# Designing a minibinder against holo-[acyl-carrier-protein] synthase

The target is holo-[acyl-carrier-protein] synthase from Hyphomicrobiales.

Target sequence: MTVLGHGIDLVDVEEIAALLKLSDDFLNRCFSNAERERLLEIVANAERIAARFAVKEAVLKALGRGFGNGFSFQDVEVFNHQSGAPFVVLHGRVRELSDSLGVSNWLVSLSHDGGKAIASVIAT

Starting binder sequence: MTQKEYRQFKSLAYYYVDKASAALNEDVQQVIREFSEDVAEKFDLRKVARVNSLIIMILEAILERKNQ

Backbone model:
């Protein structure tokens, strides 16, 4: 197994909670329809949403990029297996970049505690 | 950001989102410019880059809805 990239991101849950309260546009612009359906089904709180947002950021960091310039938050979808383990599905320019670097798998870990959410991702 | 900087930014963001929501369609672009100028004047852009981009995204969404 070869590590092709590593990304980590730390997100303040309170910041995400404020964005959620301020406008529906945060969810609508940063999360896909499929993600939003899932978040509604599980009645996701700000901690869970912040953790998923941190995963999106960590993926772009692992690829050496940031969002903007054609890289959309919705192009990194975050879901959970039945086991509860998180995983990502990549689309658009994010998928193209990941493929071009030879990435065949993304290992995803996340946690939240003390008002913070953290995500770590490894591209292999 | 410190707690104080965070509260200041949040107050500014709420003010401008409310202002954009209440504005006439032709005035929303000016509201977005005013927000960007206030952030640049009052904050270190490197420290607030993520949240600033997210607020601008929200303001642009308001503009899009008003233009429909």
């Amino acid at each position: 197994m070869t590590v092709l990239g590593h990304g980590i991101d730390l997100v303040d849950v309170e910041e995400i909670a404020a964005l959620l309260k301020l406008s529906d546009d945060f969810l609508n612009r940063c999360f896909s329809n499929a993600e939003r359906e899932r978040l509604l089904e599980i009645v996701a709180n700000a901690e869970r949403i912040a953790a998923r947002f941190a995963v999106k950021e960590a993926v772009l960091k692992a690829l050496g990029r940031g969002f903007g310039n054609g890289f959309s938050f919705q192009d990194v979808e975050v879901f959970n297996h039945q086991s509860g383990a998180p995983f990502v599905v990549l689309h658009g320019r994010v998928r193209e970049l990941s493929d071009s670097l030879g990435v065949s798998n993304w290992l995803v870990s996340l946690s939240h505690d003390g008002g913070k959410a953290i995500a770590s991702v490894i591209a292999t | 950001m410190t707690q104080k900087e965070y509260r200041q930014f949040k107050s500014l963001a709420y003010y401008y989102v409310d202002k954009a929501s209440a504005a006439l369609n032709e005035d929303v672009q000016q509201v977005i410019r005013e927000f960007s100028e206030d952030v640049a004047e009052k904050f270190d852009l490197r420290k607030v880059a993520r949240v600033n981009s997210l607020i601008i995204m929200i303001l642009e969404a308001i503009l899009e809805r008003k233009n429909q």

Every structure and every verdict on binding here comes from computation rather than experiment.

## The face of helix 3

The first mutant changes binder methionine 57 to leucine, and it is predicted to perform like its parent, the starting design. Met57 rests against target Phe26, Arg29 and Cys30, whereas the shorter, branched leucine meets target Phe73 instead. One form of hydrophobic packing seems to substitute for another. An edit is carried forward only when it improves on the parent, so methionine stays.

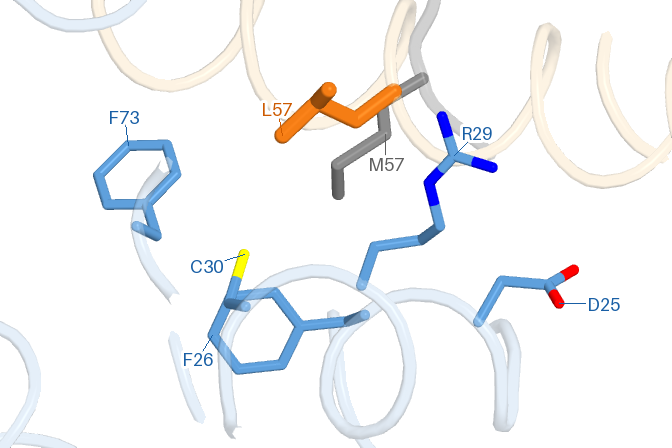
Methionine 57 to leucine, with the old side chain in gray, the new one in orange, and target Asp25, Phe26, Arg29, Cys30 and Phe73 in blue. Here and below, any dashes link polar atoms that lie close in one sampled model; the text goes by what most predictions agree on, which may be fewer bonds.

Once the edit of glutamate 64 to valine is in the sequence, predicted affinity is lower. Binder Glu64 forms a salt bridge with target Arg29, while valine, short and uncharged, finds no lasting partner. The lost charge pair is the likely cost.

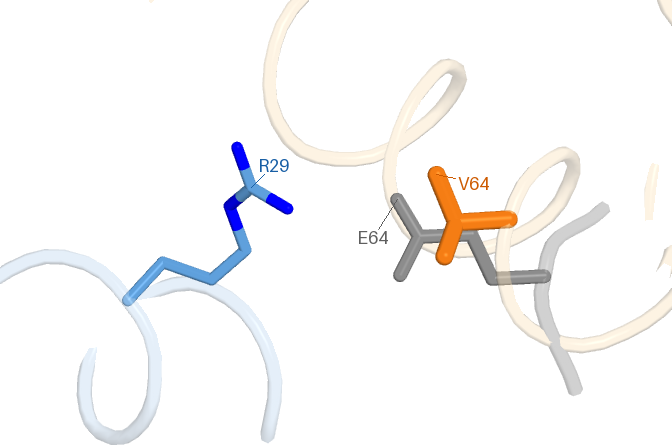
Glutamate 64 to valine, beside target Arg29.

For the mutant that changes arginine 50 to histidine, modelled association is strongly disfavored relative to the parent. Binder Arg50 forms salt bridges with target Asp9 and Glu57, although it also lies near the positive charge of target Lys61. Histidine is shorter and mostly neutral, so it probably cannot serve these acids. The mutant cannot be placed reliably on the target, which leaves its own contacts unknown.

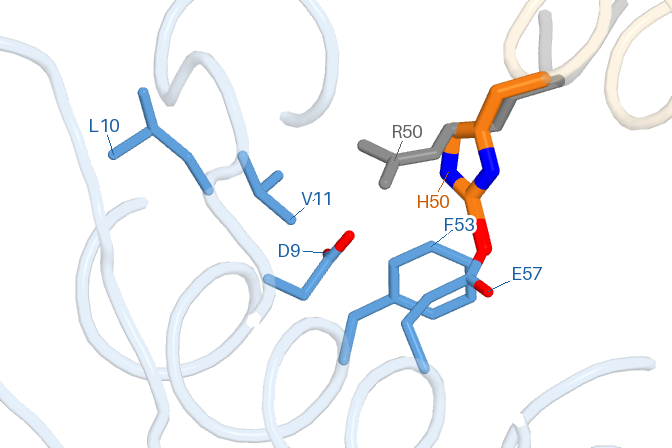
Arginine 50 to histidine, with target Asp9, Leu10, Val11, Phe53 and Glu57.

The binder with arginine 65 changed to histidine is predicted to fall far short of the parent. Near the end of helix 3, Arg65 pairs with target Asp25. No dependable bound arrangement emerges for the mutant, but histidine plausibly lacks the reach and charge that this salt bridge needs.

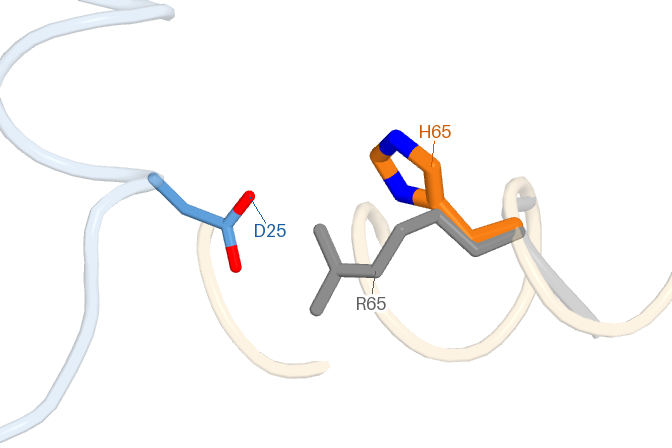
Arginine 65 to histidine near target Asp25, with the mutant overlaid on the parent's pose.

With the edit of arginine 50 to tyrosine, affinity is expected to be much lower. Tyrosine is large and can donate a hydrogen bond, but it brings no positive charge to target Asp9 and Glu57. Its binding geometry is uncertain, so we can only infer that bulk and polarity do not replace charge here.

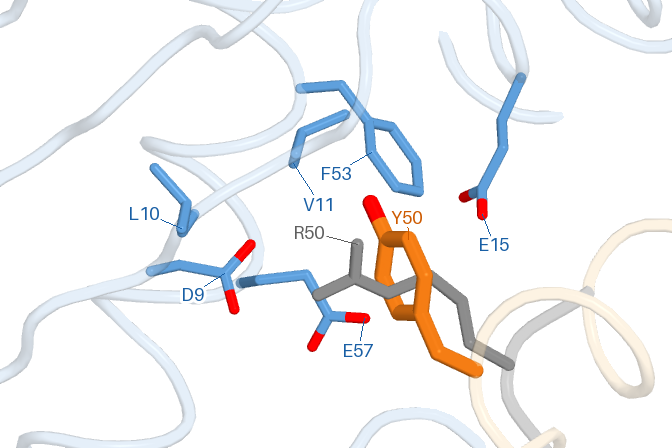
Arginine 50 to tyrosine, with target Asp9, Leu10, Val11, Glu15, Phe53 and Glu57.

Changing arginine 65 to methionine leaves computed association far less favorable than the parent's. The model settles on no trustworthy complex. Methionine is long and flexible like arginine, but neutral, which suggests that a long side chain alone does not satisfy target Asp25.

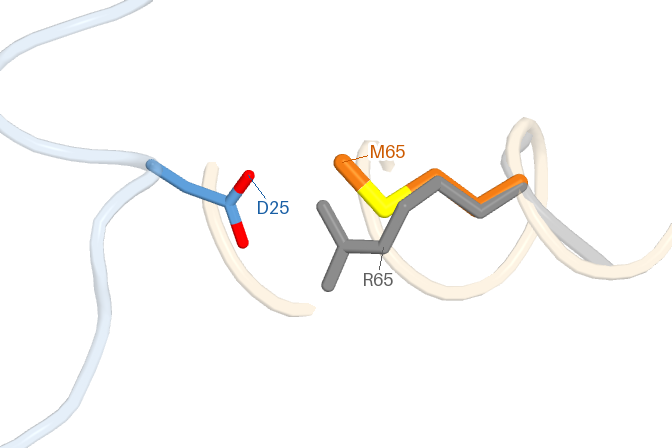
Arginine 65 to methionine, superimposed on the parent's pose beside target Asp25.

The mutant bearing the edit of isoleucine 62 to lysine is predicted to underperform the parent by a wide margin. Binder Ile62 only grazes target Asp25, and the mutant has no reliable placement. A lysine near an aspartate might look attractive, and the contacts do not explain why it fares so poorly.

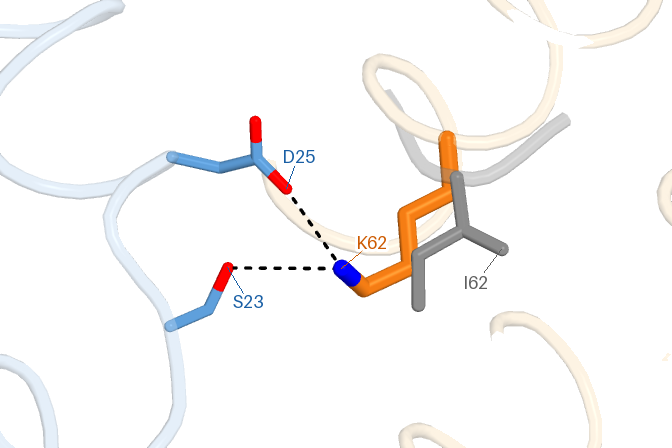
Isoleucine 62 to lysine, with target Ser23 and Asp25.

## The start of helix 1 and the length of helix 3

Once the binder has the edit of tyrosine 6 to lysine, predicted affinity is higher. In helix 1, Tyr6 lies against target Glu14 and Glu15 and makes a hydrogen bond to the Glu14 backbone. Lys6 instead forms a salt bridge with target Asp12. A positive side chain appears to suit this acidic patch well enough to outweigh both the lost tyrosine contacts and the nearness of target Lys116. This mutant becomes the parent.

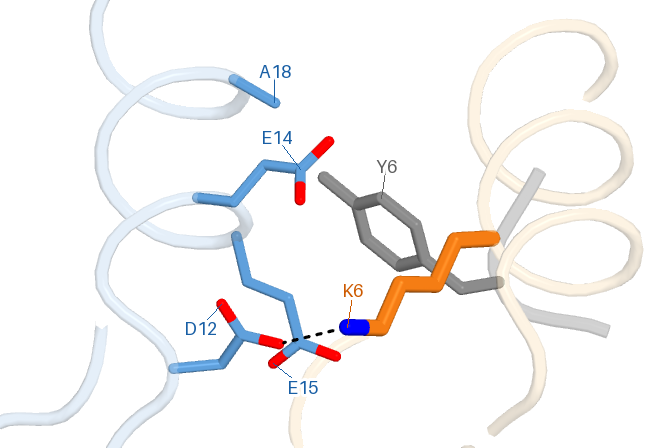
Tyrosine 6 to lysine, with target Asp12, Glu14, Glu15 and Ala18.

For the mutant that takes arginine 50 to phenylalanine, predicted association is heavily disfavored relative to the new parent. In that parent, Arg50 makes a hydrogen bond to the backbone of target Leu10 as well as its salt bridges with Asp9 and Glu57. Phenylalanine gives these up and leans on target Phe53 and Glu57. The ring finds room, but its packing seems a poor exchange for the polar network.

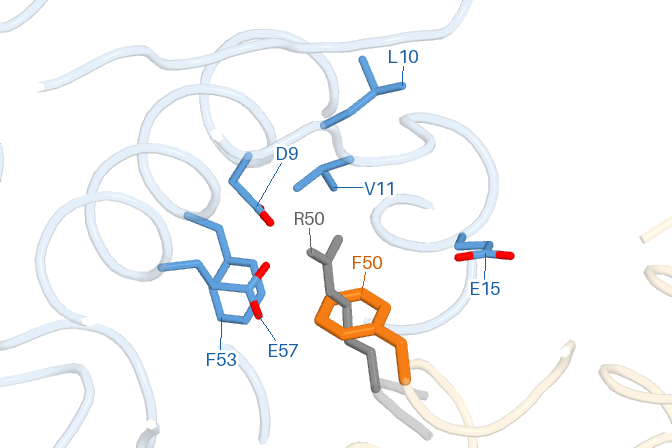
Arginine 50 to phenylalanine, among target Asp9, Leu10, Val11, Glu15, Phe53 and Glu57.

The binder with arginine 65 changed to asparagine does much worse than the parent in the predictions. Asn65 still reaches target Asp25, but through a neutral hydrogen bond in place of a salt bridge. Read alongside histidine and methionine, this points to positive charge as the feature that matters.

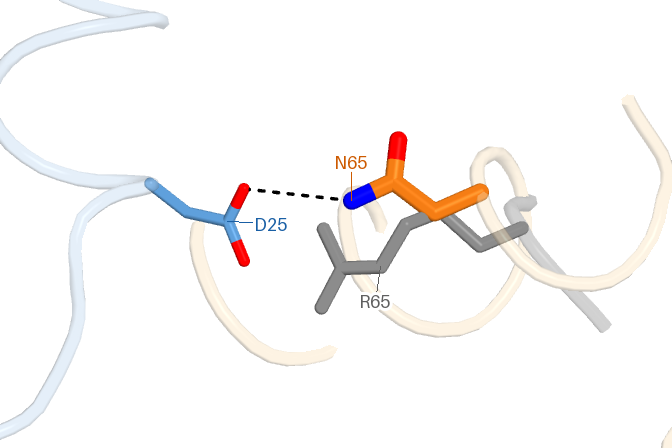
Arginine 65 to asparagine, next to target Asp25.

After the edit of glutamate 64 to lysine, computed affinity drops steeply. The parent's salt bridge with target Arg29 is no longer possible, and the mutant's position on the target is unresolved. Repulsion between lysine and arginine could explain why reversing the charge is so costly.

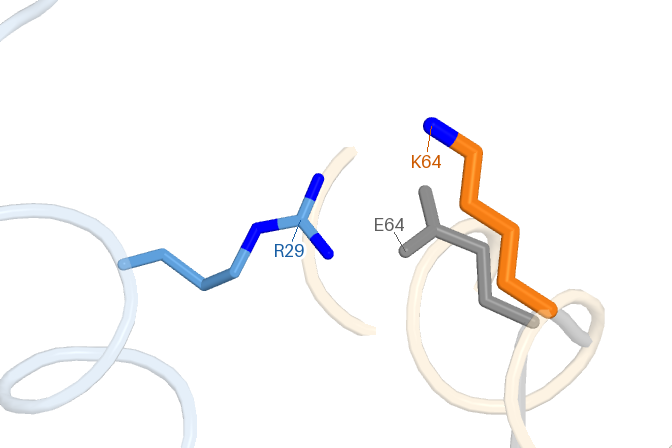
Glutamate 64 to lysine near target Arg29, with the mutant placed in the parent's pose.

When the edit is lysine 6 to isoleucine, modelled association is less favorable than the parent's. The salt bridge with target Asp12 disappears, and Ile6 merely brushes target Glu14. Like the comparison with tyrosine, this suggests that the patch rewards a positive charge more than a hydrophobic surface. Lys6 stays.

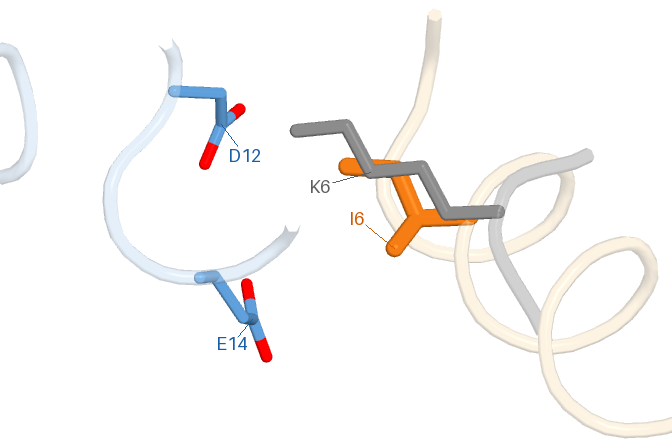
Lysine 6 to isoleucine, with target Asp12 and Glu14.

The binder bearing the edit of isoleucine 55 to valine is predicted to outperform the parent. This helix 3 side chain loses one carbon, and it makes only glancing contact with target Leu19 and Leu22 both before and after. The contacts therefore offer no explanation for the gain. Val55 joins Lys6 in the parent.

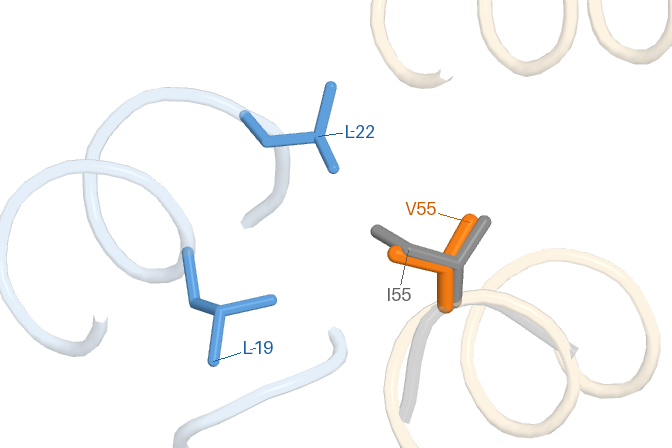
Isoleucine 55 to valine, with target Leu19 and Leu22.

Once arginine 50 is changed to glutamate, affinity is expected to be far lower. The edit puts a negative charge where the parent engages target Asp9, Glu57 and the Leu10 backbone. No credible bound structure results, but repulsion from those acids is a reasonable inference, and nearby target Lys61 apparently cannot compensate.

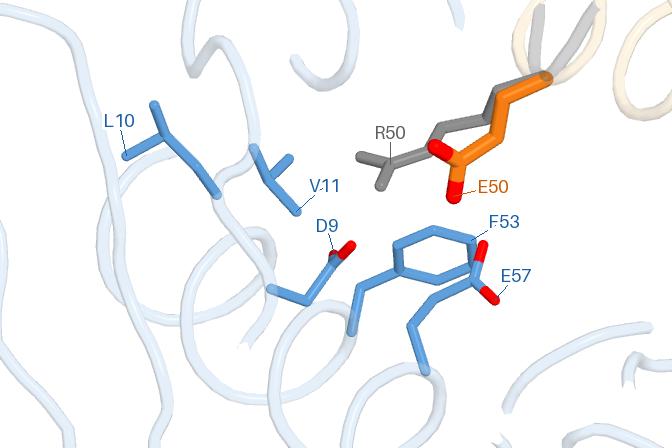
Arginine 50 to glutamate, overlaid on the parent's pose with target Asp9, Leu10, Val11, Phe53 and Glu57.

For the mutant that changes glutamate 64 to phenylalanine, computed association is disfavored relative to the parent. The ring makes no persistent contact with the target. Target Arg29 loses its salt bridge and also its packing against binder Ala61. As with valine, a hydrophobic side chain seems unable to stand in for the acid.

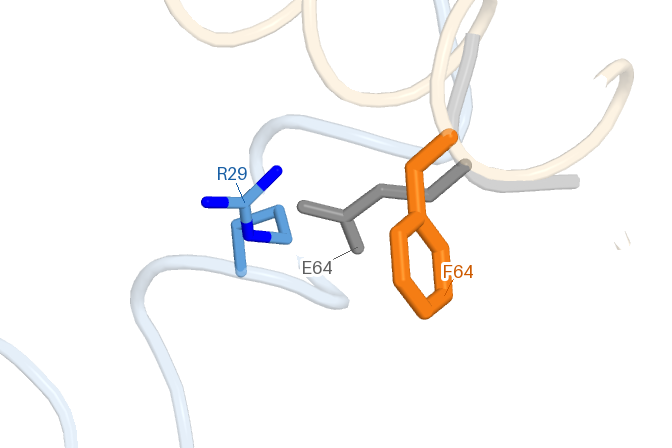
Glutamate 64 to phenylalanine, beside target Arg29.

## The middle of helix 1

The binder with lysine 10 changed to phenylalanine is predicted to do better than the parent. Lys10 touches target Ala18 and forms no salt bridge, whereas Phe10 spreads across target Glu15, Ala18 and Leu19. Contacts also appear elsewhere: binder Met1 meets target Glu15, binder Gln3 makes a hydrogen bond to target Glu14, and binder Ala13 rests on target Leu22. The broad ring probably covers the target helix better and may help seat helix 1 as a whole. Phe10 is carried forward.

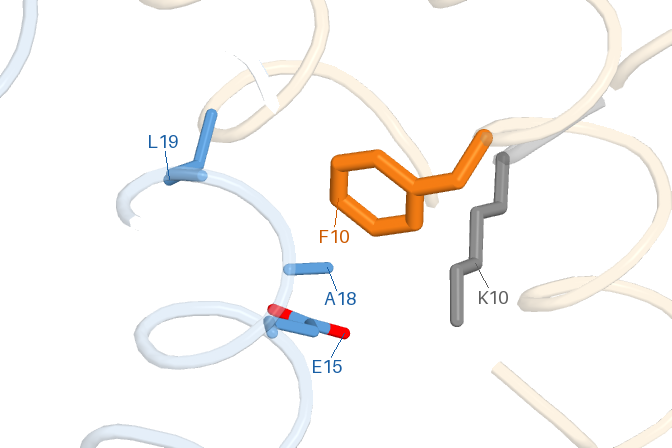
Lysine 10 to phenylalanine, with target Glu15, Ala18 and Leu19.

With the edit of tyrosine 14 to arginine in place, predicted affinity is essentially unchanged. Binder Tyr14 lies against target Lys21 and Leu22. Arginine keeps the packing with Leu22 and makes hydrogen bonds to the backbone of both residues. These bonds may roughly balance the loss of the ring, and the parent keeps its tyrosine.

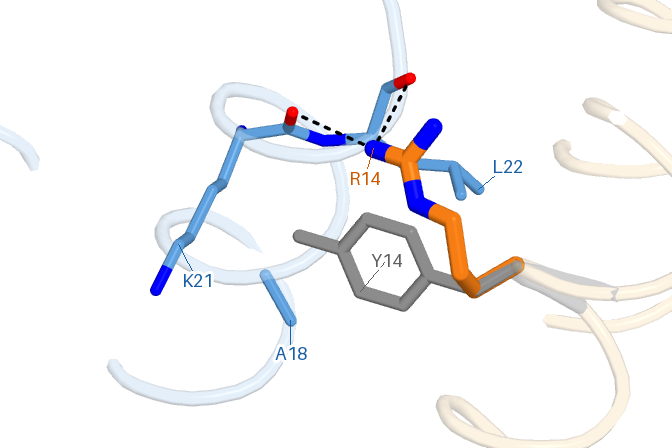
Tyrosine 14 to arginine, with target Ala18, Lys21 and Leu22.

For the mutant that takes tyrosine 14 to isoleucine, modelled association is on par with the parent. Ile14 lets go of target Lys21 but still sits against Leu22. Tyrosine, arginine and isoleucine all reach that leucine, which may be why such different side chains fare alike. The edit is not kept.

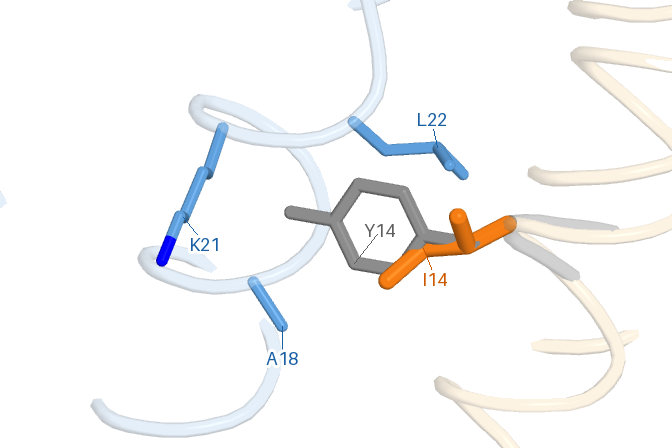
Tyrosine 14 to isoleucine, beside target Ala18, Lys21 and Leu22.

## The whole interface

The best design of the series combines tyrosine 6 to lysine, lysine 10 to phenylalanine and isoleucine 55 to valine. It is predicted to bind far better than the starting design, and its interface is modelled with confidence.

Final binder sequence: MTQKEKRQFFSLAYYYVDKASAALNEDVQQVIREFSEDVAEKFDLRKVARVNSLVIMILEAILERKNQ

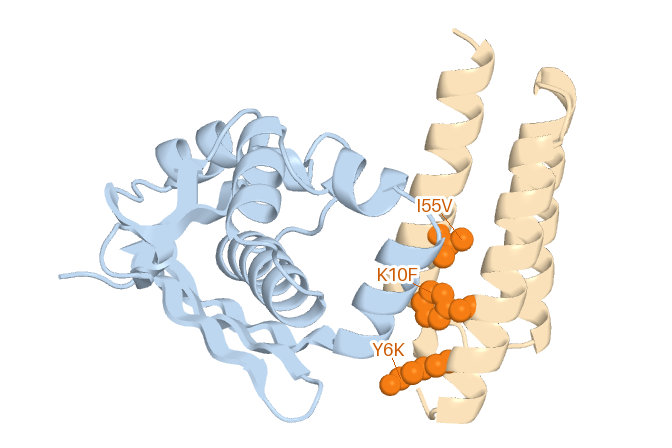
The final complex, with the target in pale blue, the binder in pale orange, and the side chains that differ from the start as orange spheres.

The predictions favor a binder that matches the target's charges around a hydrophobic center. On helix 3, that means arginine at position 50 for target Asp9 and Glu57, arginine at 65 for target Asp25, and glutamate at 64 for target Arg29. Between these sites, binder Leu54, Met57 and Ile58 gather around target Phe26 and its neighbors. Of these hydrophobic positions only 57 is varied, and leucine serves about as well there. At position 55, valine is preferred to isoleucine for reasons the contacts leave open.

On helix 1, the predictions favor lysine at position 6, which in the final model pairs with target Glu14 as well as Asp12, and phenylalanine at 10 to cover target Glu15, Ala18 and Leu19. Position 14 accepts quite different side chains that reach target Leu22.

The edits to avoid, by the same predictions, are those that remove the positive charge at binder position 50 or 65, or that put lysine at 62 or 64. Hydrophobic replacements for binder Lys6 or Glu64 carry a smaller but clear predicted cost.